The target is a gamma-glutamylcyclotransferase AIG2-like domain-containing protein from Mucilaginibacter.

Target sequence: MEYIFVYGTLLKTFNAGVMRSVQEYLHFEGKGSILGQLYDLGQYPGLVEVASATDTITGEVYRTNNAQAVFAVLDEYEGDEYNRVVKTVKLGNQKEINCWVYVFIQELHPSHIKIINGDYLAYIRDKVNESNY

Starting nanobody, numbered sequentially along the chain: QVQLQESGGGLVQAGGSLRLSCAASGSIVSIITVGWYRQAPGKLRELVAAIRRGGSTKYADSVKGRFTISRDNAKNTVYLQMNSLKAEDTAVYYCNAREKTMYGLTDYWGQGTQVTVSS

Folding the sequences together gives this model.
Amino acid sequence: MEYIFVYGTLLKTFNAGVMRSVQEYLHFEGKGSILGQLYDLGQYPGLVEVASATDTITGEVYRTNNAQAVFAVLDEYEGDEYNRVVKTVKLGNQKEINCWVYVFIQELHPSHIKIINGDYLAYIRDKVNESNY
Amino acid sequence: QVQLQESGGGLVQAGGSLRLSCAASGSIVSIITVGWYRQAPGKLRELVAAIRRGGSTKYADSVKGRFTISRDNAKNTVYLQMNSLKAEDTAVYYCNAREKTMYGLTDYWGQGTQVTVSS
């Protein structure tokens, strides 16, 4: 039994085709949070590990009984800019579980934008309003 | 939309070299893999080489040590250096770009460029 934490384009609201293709192996456990920093990389976000993280990133936890099938699809989708690692995720009831998470492993550039509140959905909603500046 | 423009194909003697180029334009910011496939008459299209956005590369066993894939990010161009060419390398070579979207991975293909290796 393995757990997966997602925080970007794989969130439920986006209805990603890659998530649908493995949905028979996935069970939604609930919302959760993880320590780290979140960046807008242009068309998708990346979670960056930092040694003394105080920021939280919000996302969703899924359970799977067929990690091999799920990871074959998701590893291909995420690509080599990410590494899949185990990190502690806090659930809404304060319970902690270990989840697989895709962390961004490339060097950050000045064009990458920190998502201050760690909430990709809120960030994308706010981007719609950028043209009103 | 992604547009791929291939160049560098042609006729070359066995043992010779050729360099293919694939220039990408359009909405390319979410392209995570660029690669080369080839198809000889009567055969299935096969992967030759690919380079992923993070820099990792993959090669078909039949070309390892002879072909090198590389990229120039300033020109949005991927190259395939083909050395020690053999008759069995004769094929139409296609550039492929793979886009990461919320729907999954989407493939874009070039028109193909003919590579012919004569003895």

All structures and binding effects here are inferred by computation, not observed.

## Trial 1: Gly104 and Leu105

The swaps p.Gly104Phe + p.Leu105Met fall in the nanobody's CDR3. The starting design has no reliable pose, so neither old residue has assignable contacts. The pair seems unfavorable to predicted binding, and the start remains the incumbent. The variant also lacks a dependable pose, leaving the loss unexplained.

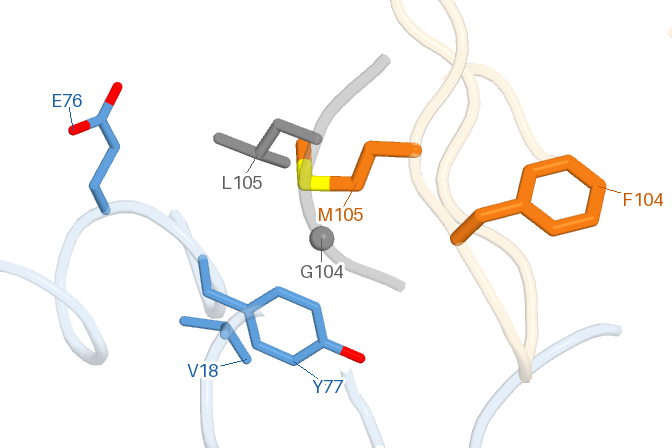
Swaps p.Gly104Phe + p.Leu105Met with target Val18, Glu76 and Tyr77; close-ups show old side chains in gray, new ones in orange and target residues in blue. The close-ups each come from a single predicted structure, whose polar contacts are dashed; some don't hold up in repeat predictions, and the text doesn't count them.

## Trial 2: Ser27 and Ser30

In CDR1, p.Ser27Arg + p.Ser30Gly replaces serines whose contacts are likewise unknown. With these in place, the modelled target is engaged better, and the variant becomes the incumbent. A credible pose emerges, with Arg27 brushing target Gln43 and Gly30 grazing target Gln43 and Tyr44. Such light contacts explain little, though glycine may let CDR1 settle closer to this target loop.

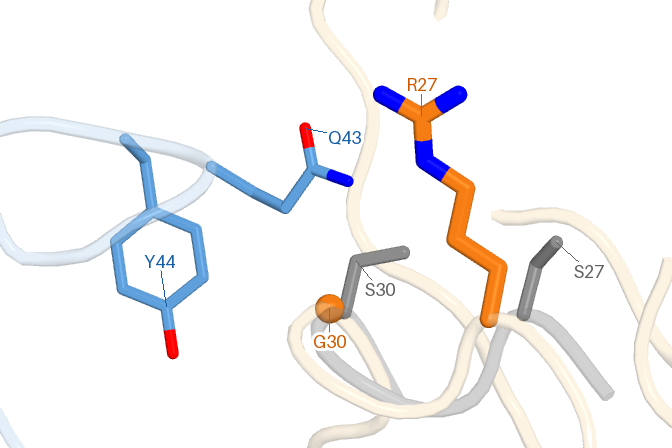
Swaps p.Ser27Arg + p.Ser30Gly with target Gln43 and Tyr44.

## Trial 3: Arg53 and Thr101

Next is p.Arg53Tyr + p.Thr101Tyr. Arg53 in CDR2 lies against target Glu81 in a salt bridge, and Thr101 in CDR3 makes a backbone hydrogen bond to target Tyr77. Put simply, the nanobody is predicted to stick far less tightly, so the incumbent stays. No convincing pose remains, perhaps because one or both rigid rings are too bulky.

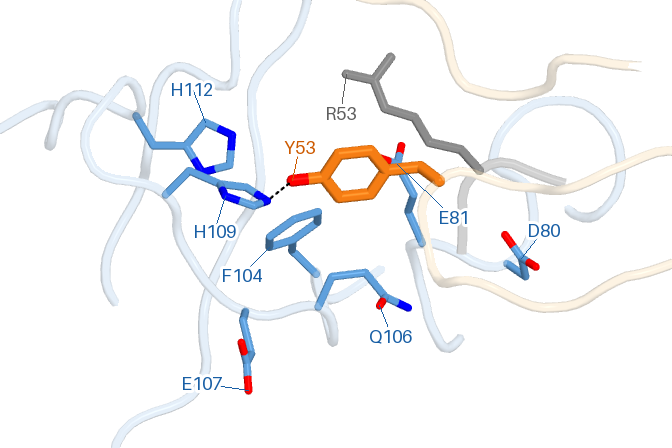
Swap p.Arg53Tyr with target residues including Asp80, Glu81 and Gln106.

## Trial 4: Lys100 and Met102

The pair p.Lys100Tyr + p.Met102Val alters CDR3. Lys100 rests on target Tyr44 and Tyr77 and pairs with target Glu78, while Met102 lies against target Thr9 and Phe14. As I read the prediction, this is a large loss for binding, and the pair is dropped. The pose becomes uncertain. Tyrosine cannot supply lysine's charge and valine may be too short, but the effects are not separated.

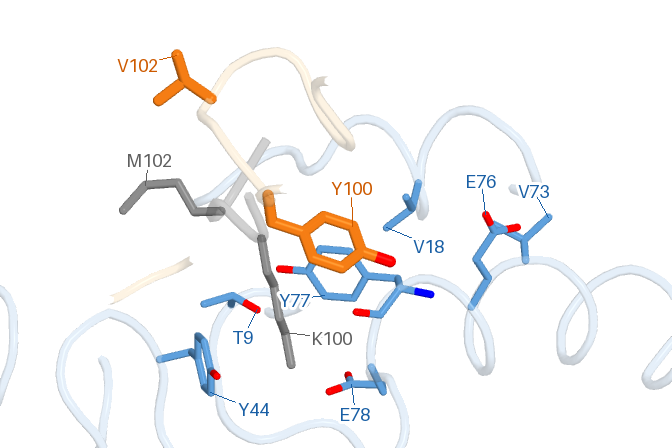
Swaps p.Lys100Tyr + p.Met102Val, laid onto the earlier pose, with target residues including Thr9, Tyr44, Tyr77 and Glu78.

## Trial 5: Arg52 and Gly54

In CDR2, p.Arg52Tyr + p.Gly54Asn replaces an arginine resting on target Gly79 and Asp80 and a glycine whose backbone hydrogen-bonds to that aspartate. Relative to the incumbent, which stays, the computed interaction is much weaker. The variant has no trustworthy placement. Removing a positive charge beside an acidic loop could be responsible, as could restricting the glycine's backbone.

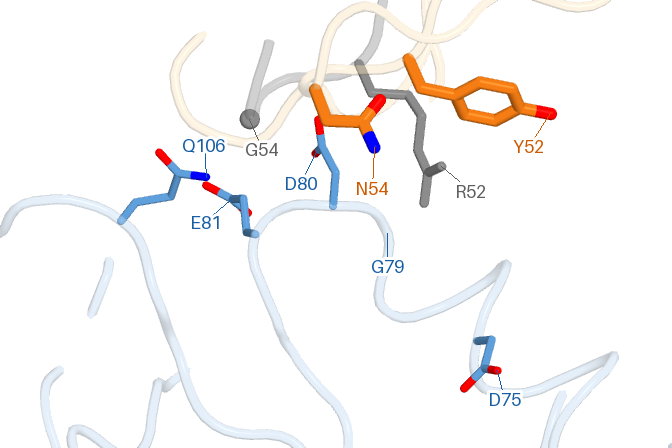
Swaps p.Arg52Tyr + p.Gly54Asn with target residues including Gly79, Asp80 and Glu81.

## Trial 6: Arg27 and Gly54

With p.Arg27Thr + p.Gly54His, the old contacts in question are Arg27's light touch on target Gln43 and Gly54's backbone bond to target Asp80. The pair seems highly unfavorable to predicted binding and is discarded. No firm pose results. I suspect position 54, since this trial and the previous one both add a side chain there.

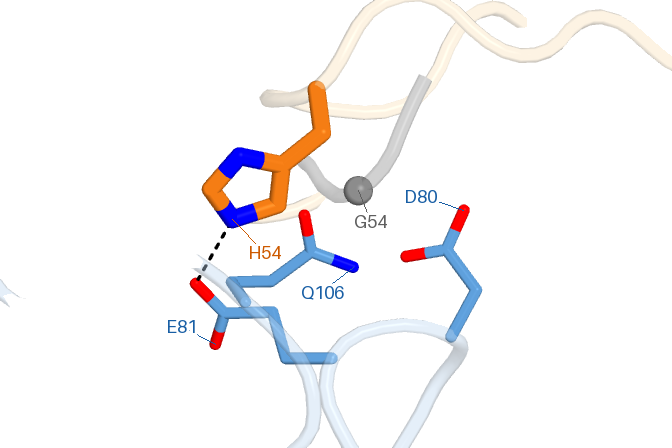
Swap p.Gly54His with target Asp80, Glu81 and Gln106.

## Trial 7: Arg27 and Thr101

The pair p.Arg27Ser + p.Thr101Gly shortens the residue grazing target Gln43 and the one backbone-bonded to target Tyr77. With it in place, the modelled target is engaged about as well as before, and the incumbent stays.

Ser27 has no persistent contact, and Gly101 only skims target Thr9, Gln43 and Tyr77. Also lost are the contacts of binder Arg52 with target Gly79 and binder Met102 with target Thr9, and a salt bridge from binder Arg98 to target Glu76. These contacts, and both replaced side chains, appear dispensable here.

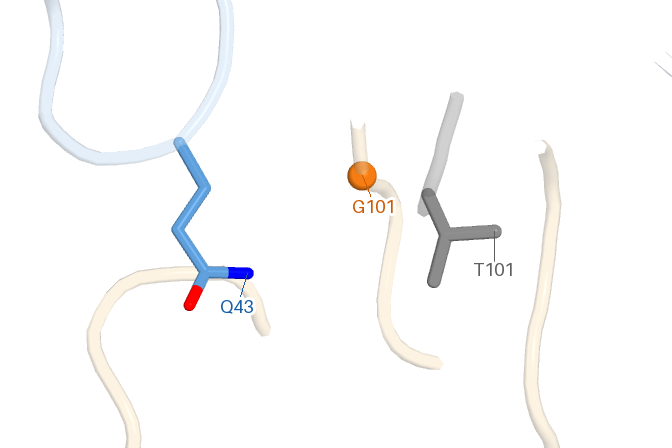
Swap p.Thr101Gly with target Gln43.

## Trial 8: Ser56 and Gly104

Next comes p.Ser56Arg + p.Gly104Asn. Ser56 in CDR2 hydrogen-bonds to target Asp80 through backbone and side chain, while Gly104 brushes target Val18 and Tyr77. The nanobody is predicted to stick far less tightly, and neither swap is kept. The pose is no longer reliable. Despite its complementary charge, arginine may be too long to reproduce serine's bonding, and Asn104 could also crowd CDR3.

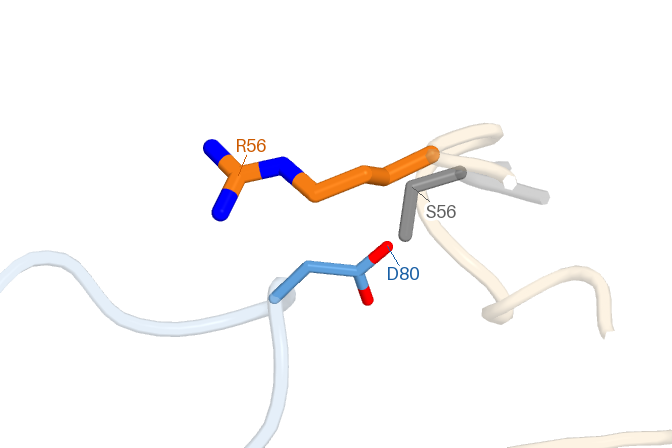
Swap p.Ser56Arg with target Asp80.

## Trial 9: Arg52 and Leu105

The swaps p.Arg52Pro + p.Leu105Asn replace residues lying against target Gly79 and Asp80, and against target Tyr77, respectively. I read the prediction as a large loss for binding, so the incumbent holds. No credible pose survives. Proline may distort CDR2, and polar asparagine probably covers an aromatic ring less well than leucine.

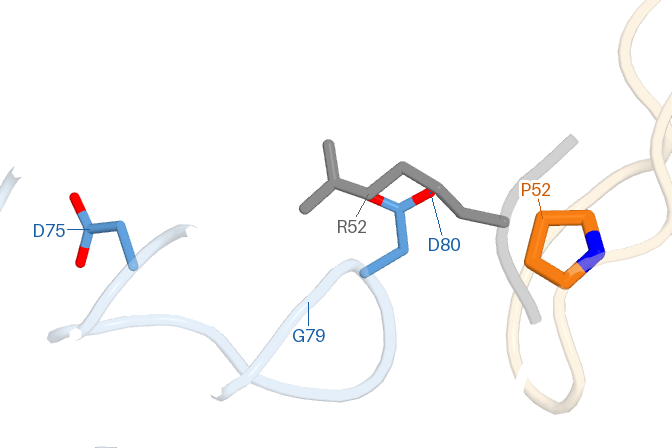
Swap p.Arg52Pro with target Asp75, Gly79 and Asp80.

## Trial 10: Ile28, Val29 and Ile32

In CDR1, p.Ile28Thr + p.Val29Thr + p.Ile32Val replaces Ile28, which has no lasting contact, Val29, which rests on target Gln43, and Ile32, which rests on target Tyr44. The computed interaction is stronger than the incumbent's, and all three swaps carry forward.

Thr28 has no steady partner, Thr29 skims target Leu41 through Tyr44, and Val32 stays on Tyr44. Binder Arg27 and Thr101 now lean on target Gln43. The Arg52 contact with target Gly79, the Arg98 salt bridge and the Thr101 backbone bond disappear. A smaller, more polar CDR1 may seat better, though the contacts single out no swap.

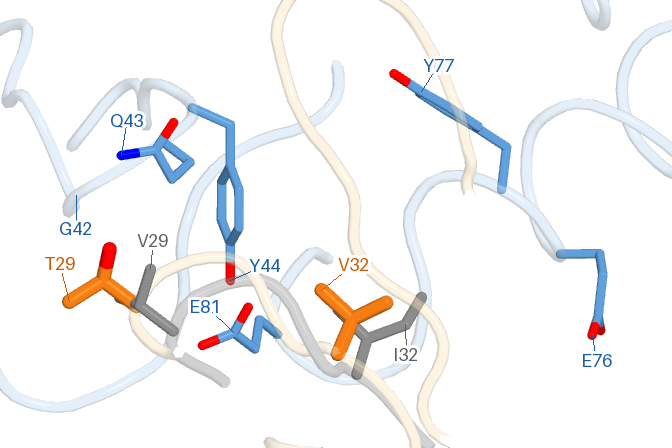
Swaps p.Val29Thr + p.Ile32Val with target residues including Gly42, Gln43 and Tyr44.

## Trial 11: Thr29, Arg53 and Ser56

This trial is p.Thr29Gln + p.Arg53Lys + p.Ser56Asn. Thr29 skims target Leu41 through Tyr44, Arg53 hydrogen-bonds to target Tyr44 and pairs with Glu81, and Ser56 bonds to and rests on target Asp80. The set seems unfavorable to predicted binding and is not kept.

Gln29 no longer reaches Leu41, Lys53 keeps its contacts except the salt bridge, and Asn56 preserves serine's interactions. Binder Arg98 regains target Glu76, but Arg27 and Thr101 stop leaning on target Gln43. That loosening around Gln43 may contribute to the loss.

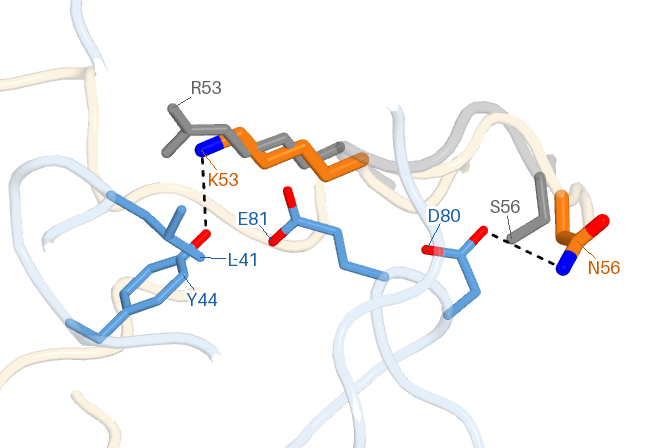
Swaps p.Arg53Lys + p.Ser56Asn with target Leu41, Tyr44, Asp80 and Glu81.

## Trial 12: Thr33 and Arg53

In p.Thr33Leu + p.Arg53Ile, the threonine has no steady target contact, while the arginine bonds to target Tyr44 and Glu81. With these swaps in place, the modelled target is engaged better, giving a new incumbent. Leu33 also lacks a partner, and Ile53 lies against Glu81 without either polar bond. The salt bridge is apparently unnecessary. Compact packing at 53 or an indirect effect of Leu33 could explain the gain.

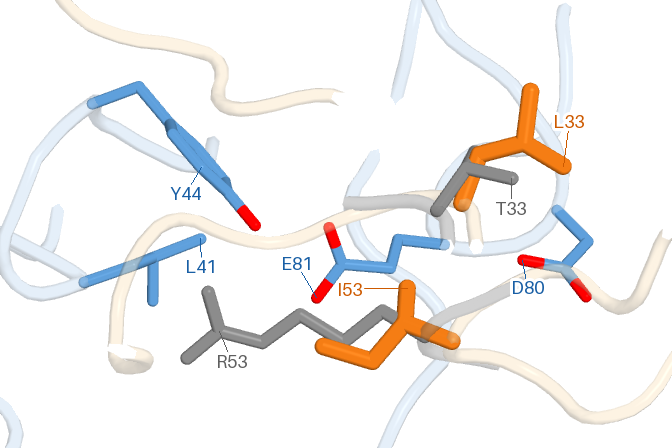
Swaps p.Thr33Leu + p.Arg53Ile with target Leu41, Tyr44, Asp80 and Glu81.

## Trial 13: Gly30 and Ser56

The pair p.Gly30Lys + p.Ser56Asp replaces the glycine grazing target Gln43 and Tyr44 and the serine bonded to target Asp80. Put simply, the nanobody is expected to stick far less tightly, and the incumbent stays. Its placement becomes uncertain. Asp56 would likely repel Asp80, and lysine may not fit where glycine sits.

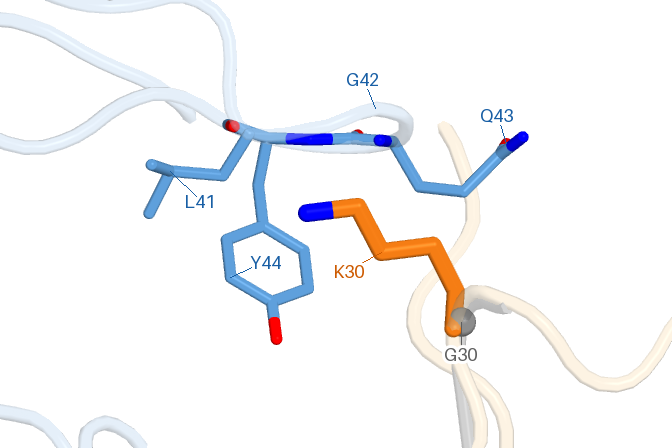
Swap p.Gly30Lys, laid onto the earlier pose, with target Leu41, Gly42, Gln43 and Tyr44.

## Trial 14: Thr29 and Arg52

Next is p.Thr29Ile + p.Arg52Lys. Thr29 now just brushes target Gln43. Arg52 rests on target Gly79 and Asp80 and holds target Glu76 by a salt bridge and a hydrogen bond to its backbone. As I see it, the prediction is a large loss for binding, and both swaps are dropped. No dependable pose remains. Lysine keeps the charge but may miss the bonds made by arginine's broad guanidinium group, although Ile29 could share the blame.

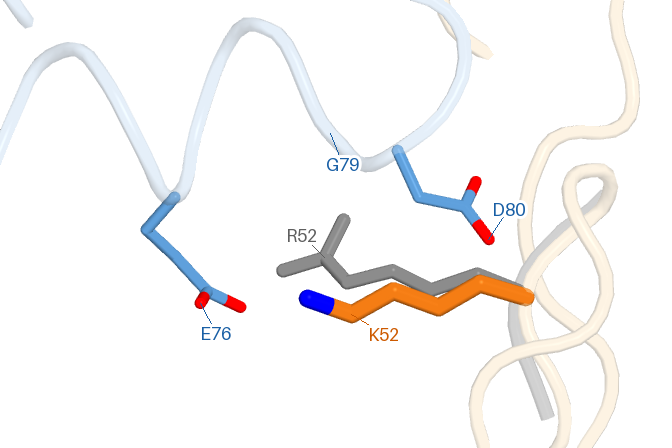
Swap p.Arg52Lys with target Glu76, Gly79 and Asp80.

## Trial 15: Arg27 and Met102

The swaps p.Arg27Gln + p.Met102Ile replace a residue grazing target Gln43 and one now lying against target Phe14 and Ile124. Relative to the incumbent, the computed interaction is stronger, and the variant takes over. Gln27 still grazes Gln43, Ile102 adds target Tyr120 to methionine's partners, and binder Thr29 gains a hydrogen bond to Gln43. Branched isoleucine may fill this hydrophobic patch between target helices better, though its effect is not isolated.

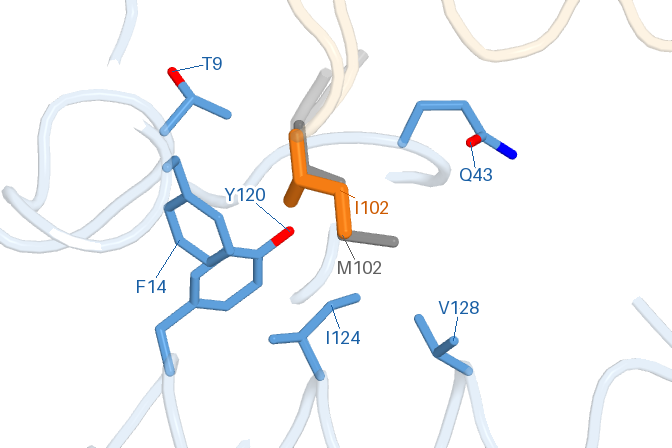
Swap p.Met102Ile with target residues including Phe14, Tyr120 and Ile124.

## Trial 16: Ile102 and Leu105

In CDR3, p.Ile102Leu + p.Leu105Lys changes the residue against target Phe14, Tyr120 and Ile124 and the one covering target Tyr77. The pair seems highly unfavorable to predicted binding and is set aside. The pose loses its reliability. Position 105 may need a nonpolar side chain, as trial 9 also suggests, or leucine's branching may fit poorly at 102.

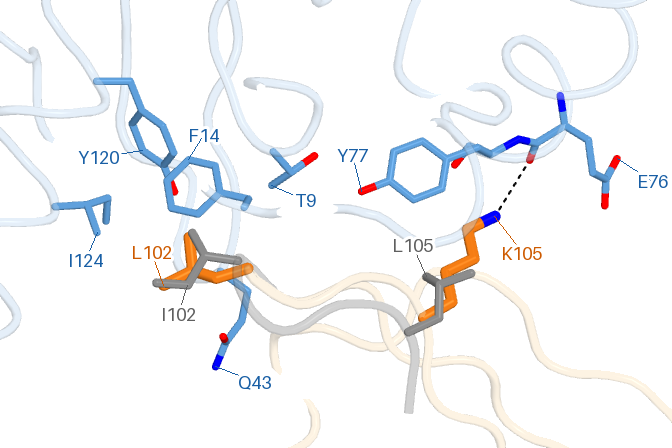
Swaps p.Ile102Leu + p.Leu105Lys with target residues including Phe14, Tyr77, Tyr120 and Ile124.

## Trial 17: Gly54 and Ser56

The pair p.Gly54His + p.Ser56Asn alters CDR2 residues that both hydrogen-bond to target Asp80. With it in place, the modelled target is engaged much worse, so the incumbent stays. No convincing pose is found. Asn56 kept its contacts in trial 11, making His54 the likelier cause.

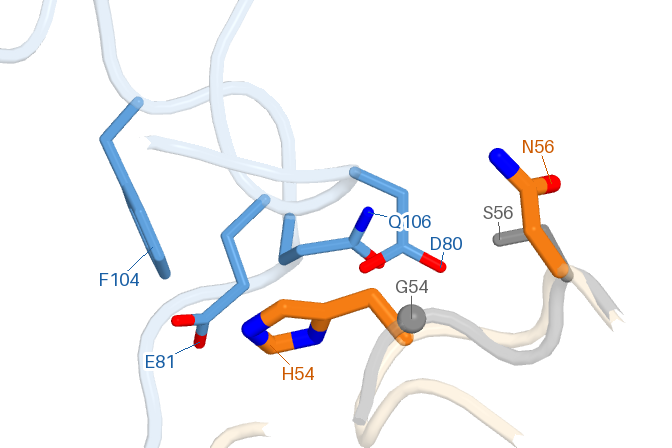
Swaps p.Gly54His + p.Ser56Asn, laid onto the earlier pose, with target residues including Asp80 and Glu81.

## Trial 18: Arg52 and Gly55

With p.Arg52Lys + p.Gly55Asp, the old contacts are Arg52's with target Glu76, Gly79 and Asp80, and Gly55's backbone bond to Asp80. The nanobody is predicted to stick far less tightly, and neither swap is kept. The pose is unresolved. Lys52 is again suspect, and Asp55 would put a negative charge beside an acidic loop.

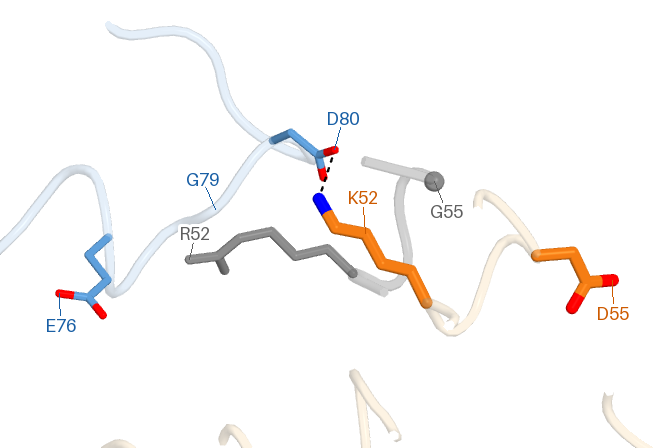
Swaps p.Arg52Lys + p.Gly55Asp with target Glu76, Gly79 and Asp80.

## The best design

The trial 15 variant is the best overall, with a confidently modelled interface and far better predicted binding than the start. It carries p.Ser27Gln + p.Ile28Thr + p.Val29Thr + p.Ser30Gly + p.Ile32Val + p.Thr33Leu + p.Arg53Ile + p.Met102Ile.

Final sequence: QVQLQESGGGLVQAGGSLRLSCAASGQTTGIVLVGWYRQAPGKLRELVAAIRIGGSTKYADSVKGRFTISRDNAKNTVYLQMNSLKAEDTAVYYCNAREKTIYGLTDYWGQGTQVTVSS

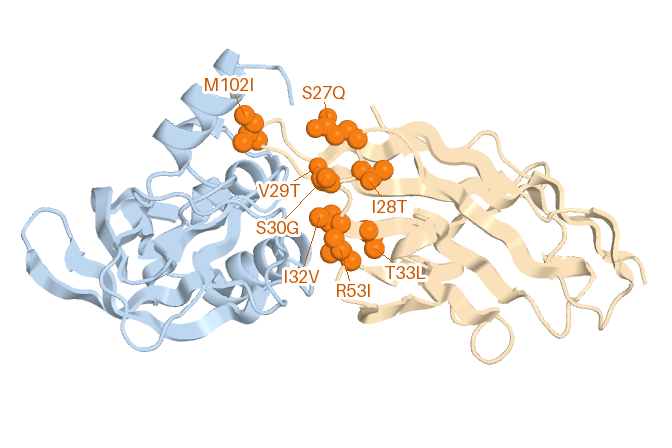
The whole final complex, with the target in pale blue, the binder in pale orange and side chains that differ from the start as orange spheres.

## What the target wants

At the target's acidic stretch from Glu76 to Glu81, the predictions favor binder Arg52 bonded to Glu76, Gly54, Gly55 and Ser56 hydrogen-bonded around Asp80, and a compact hydrophobic Ile53 against Glu81.

In CDR3, they favor Lys100 lying along target Tyr44 and Tyr77 to reach Glu78, Ile102 against target Phe14, Tyr120 and Ile124, and nonpolar Leu105 on target Tyr77. Small residues suit the target's Gln43 and Tyr44 loop, namely binder Thr29, Gly30, Val32 and Thr101.

The predictions argue against replacing binder Arg52, even with lysine, and against side chains at 54, acids at 55 or 56, tyrosines at 53, 100 or 101, and polar residues at 105. Every swap is tested alongside others, so these preferences remain inferences.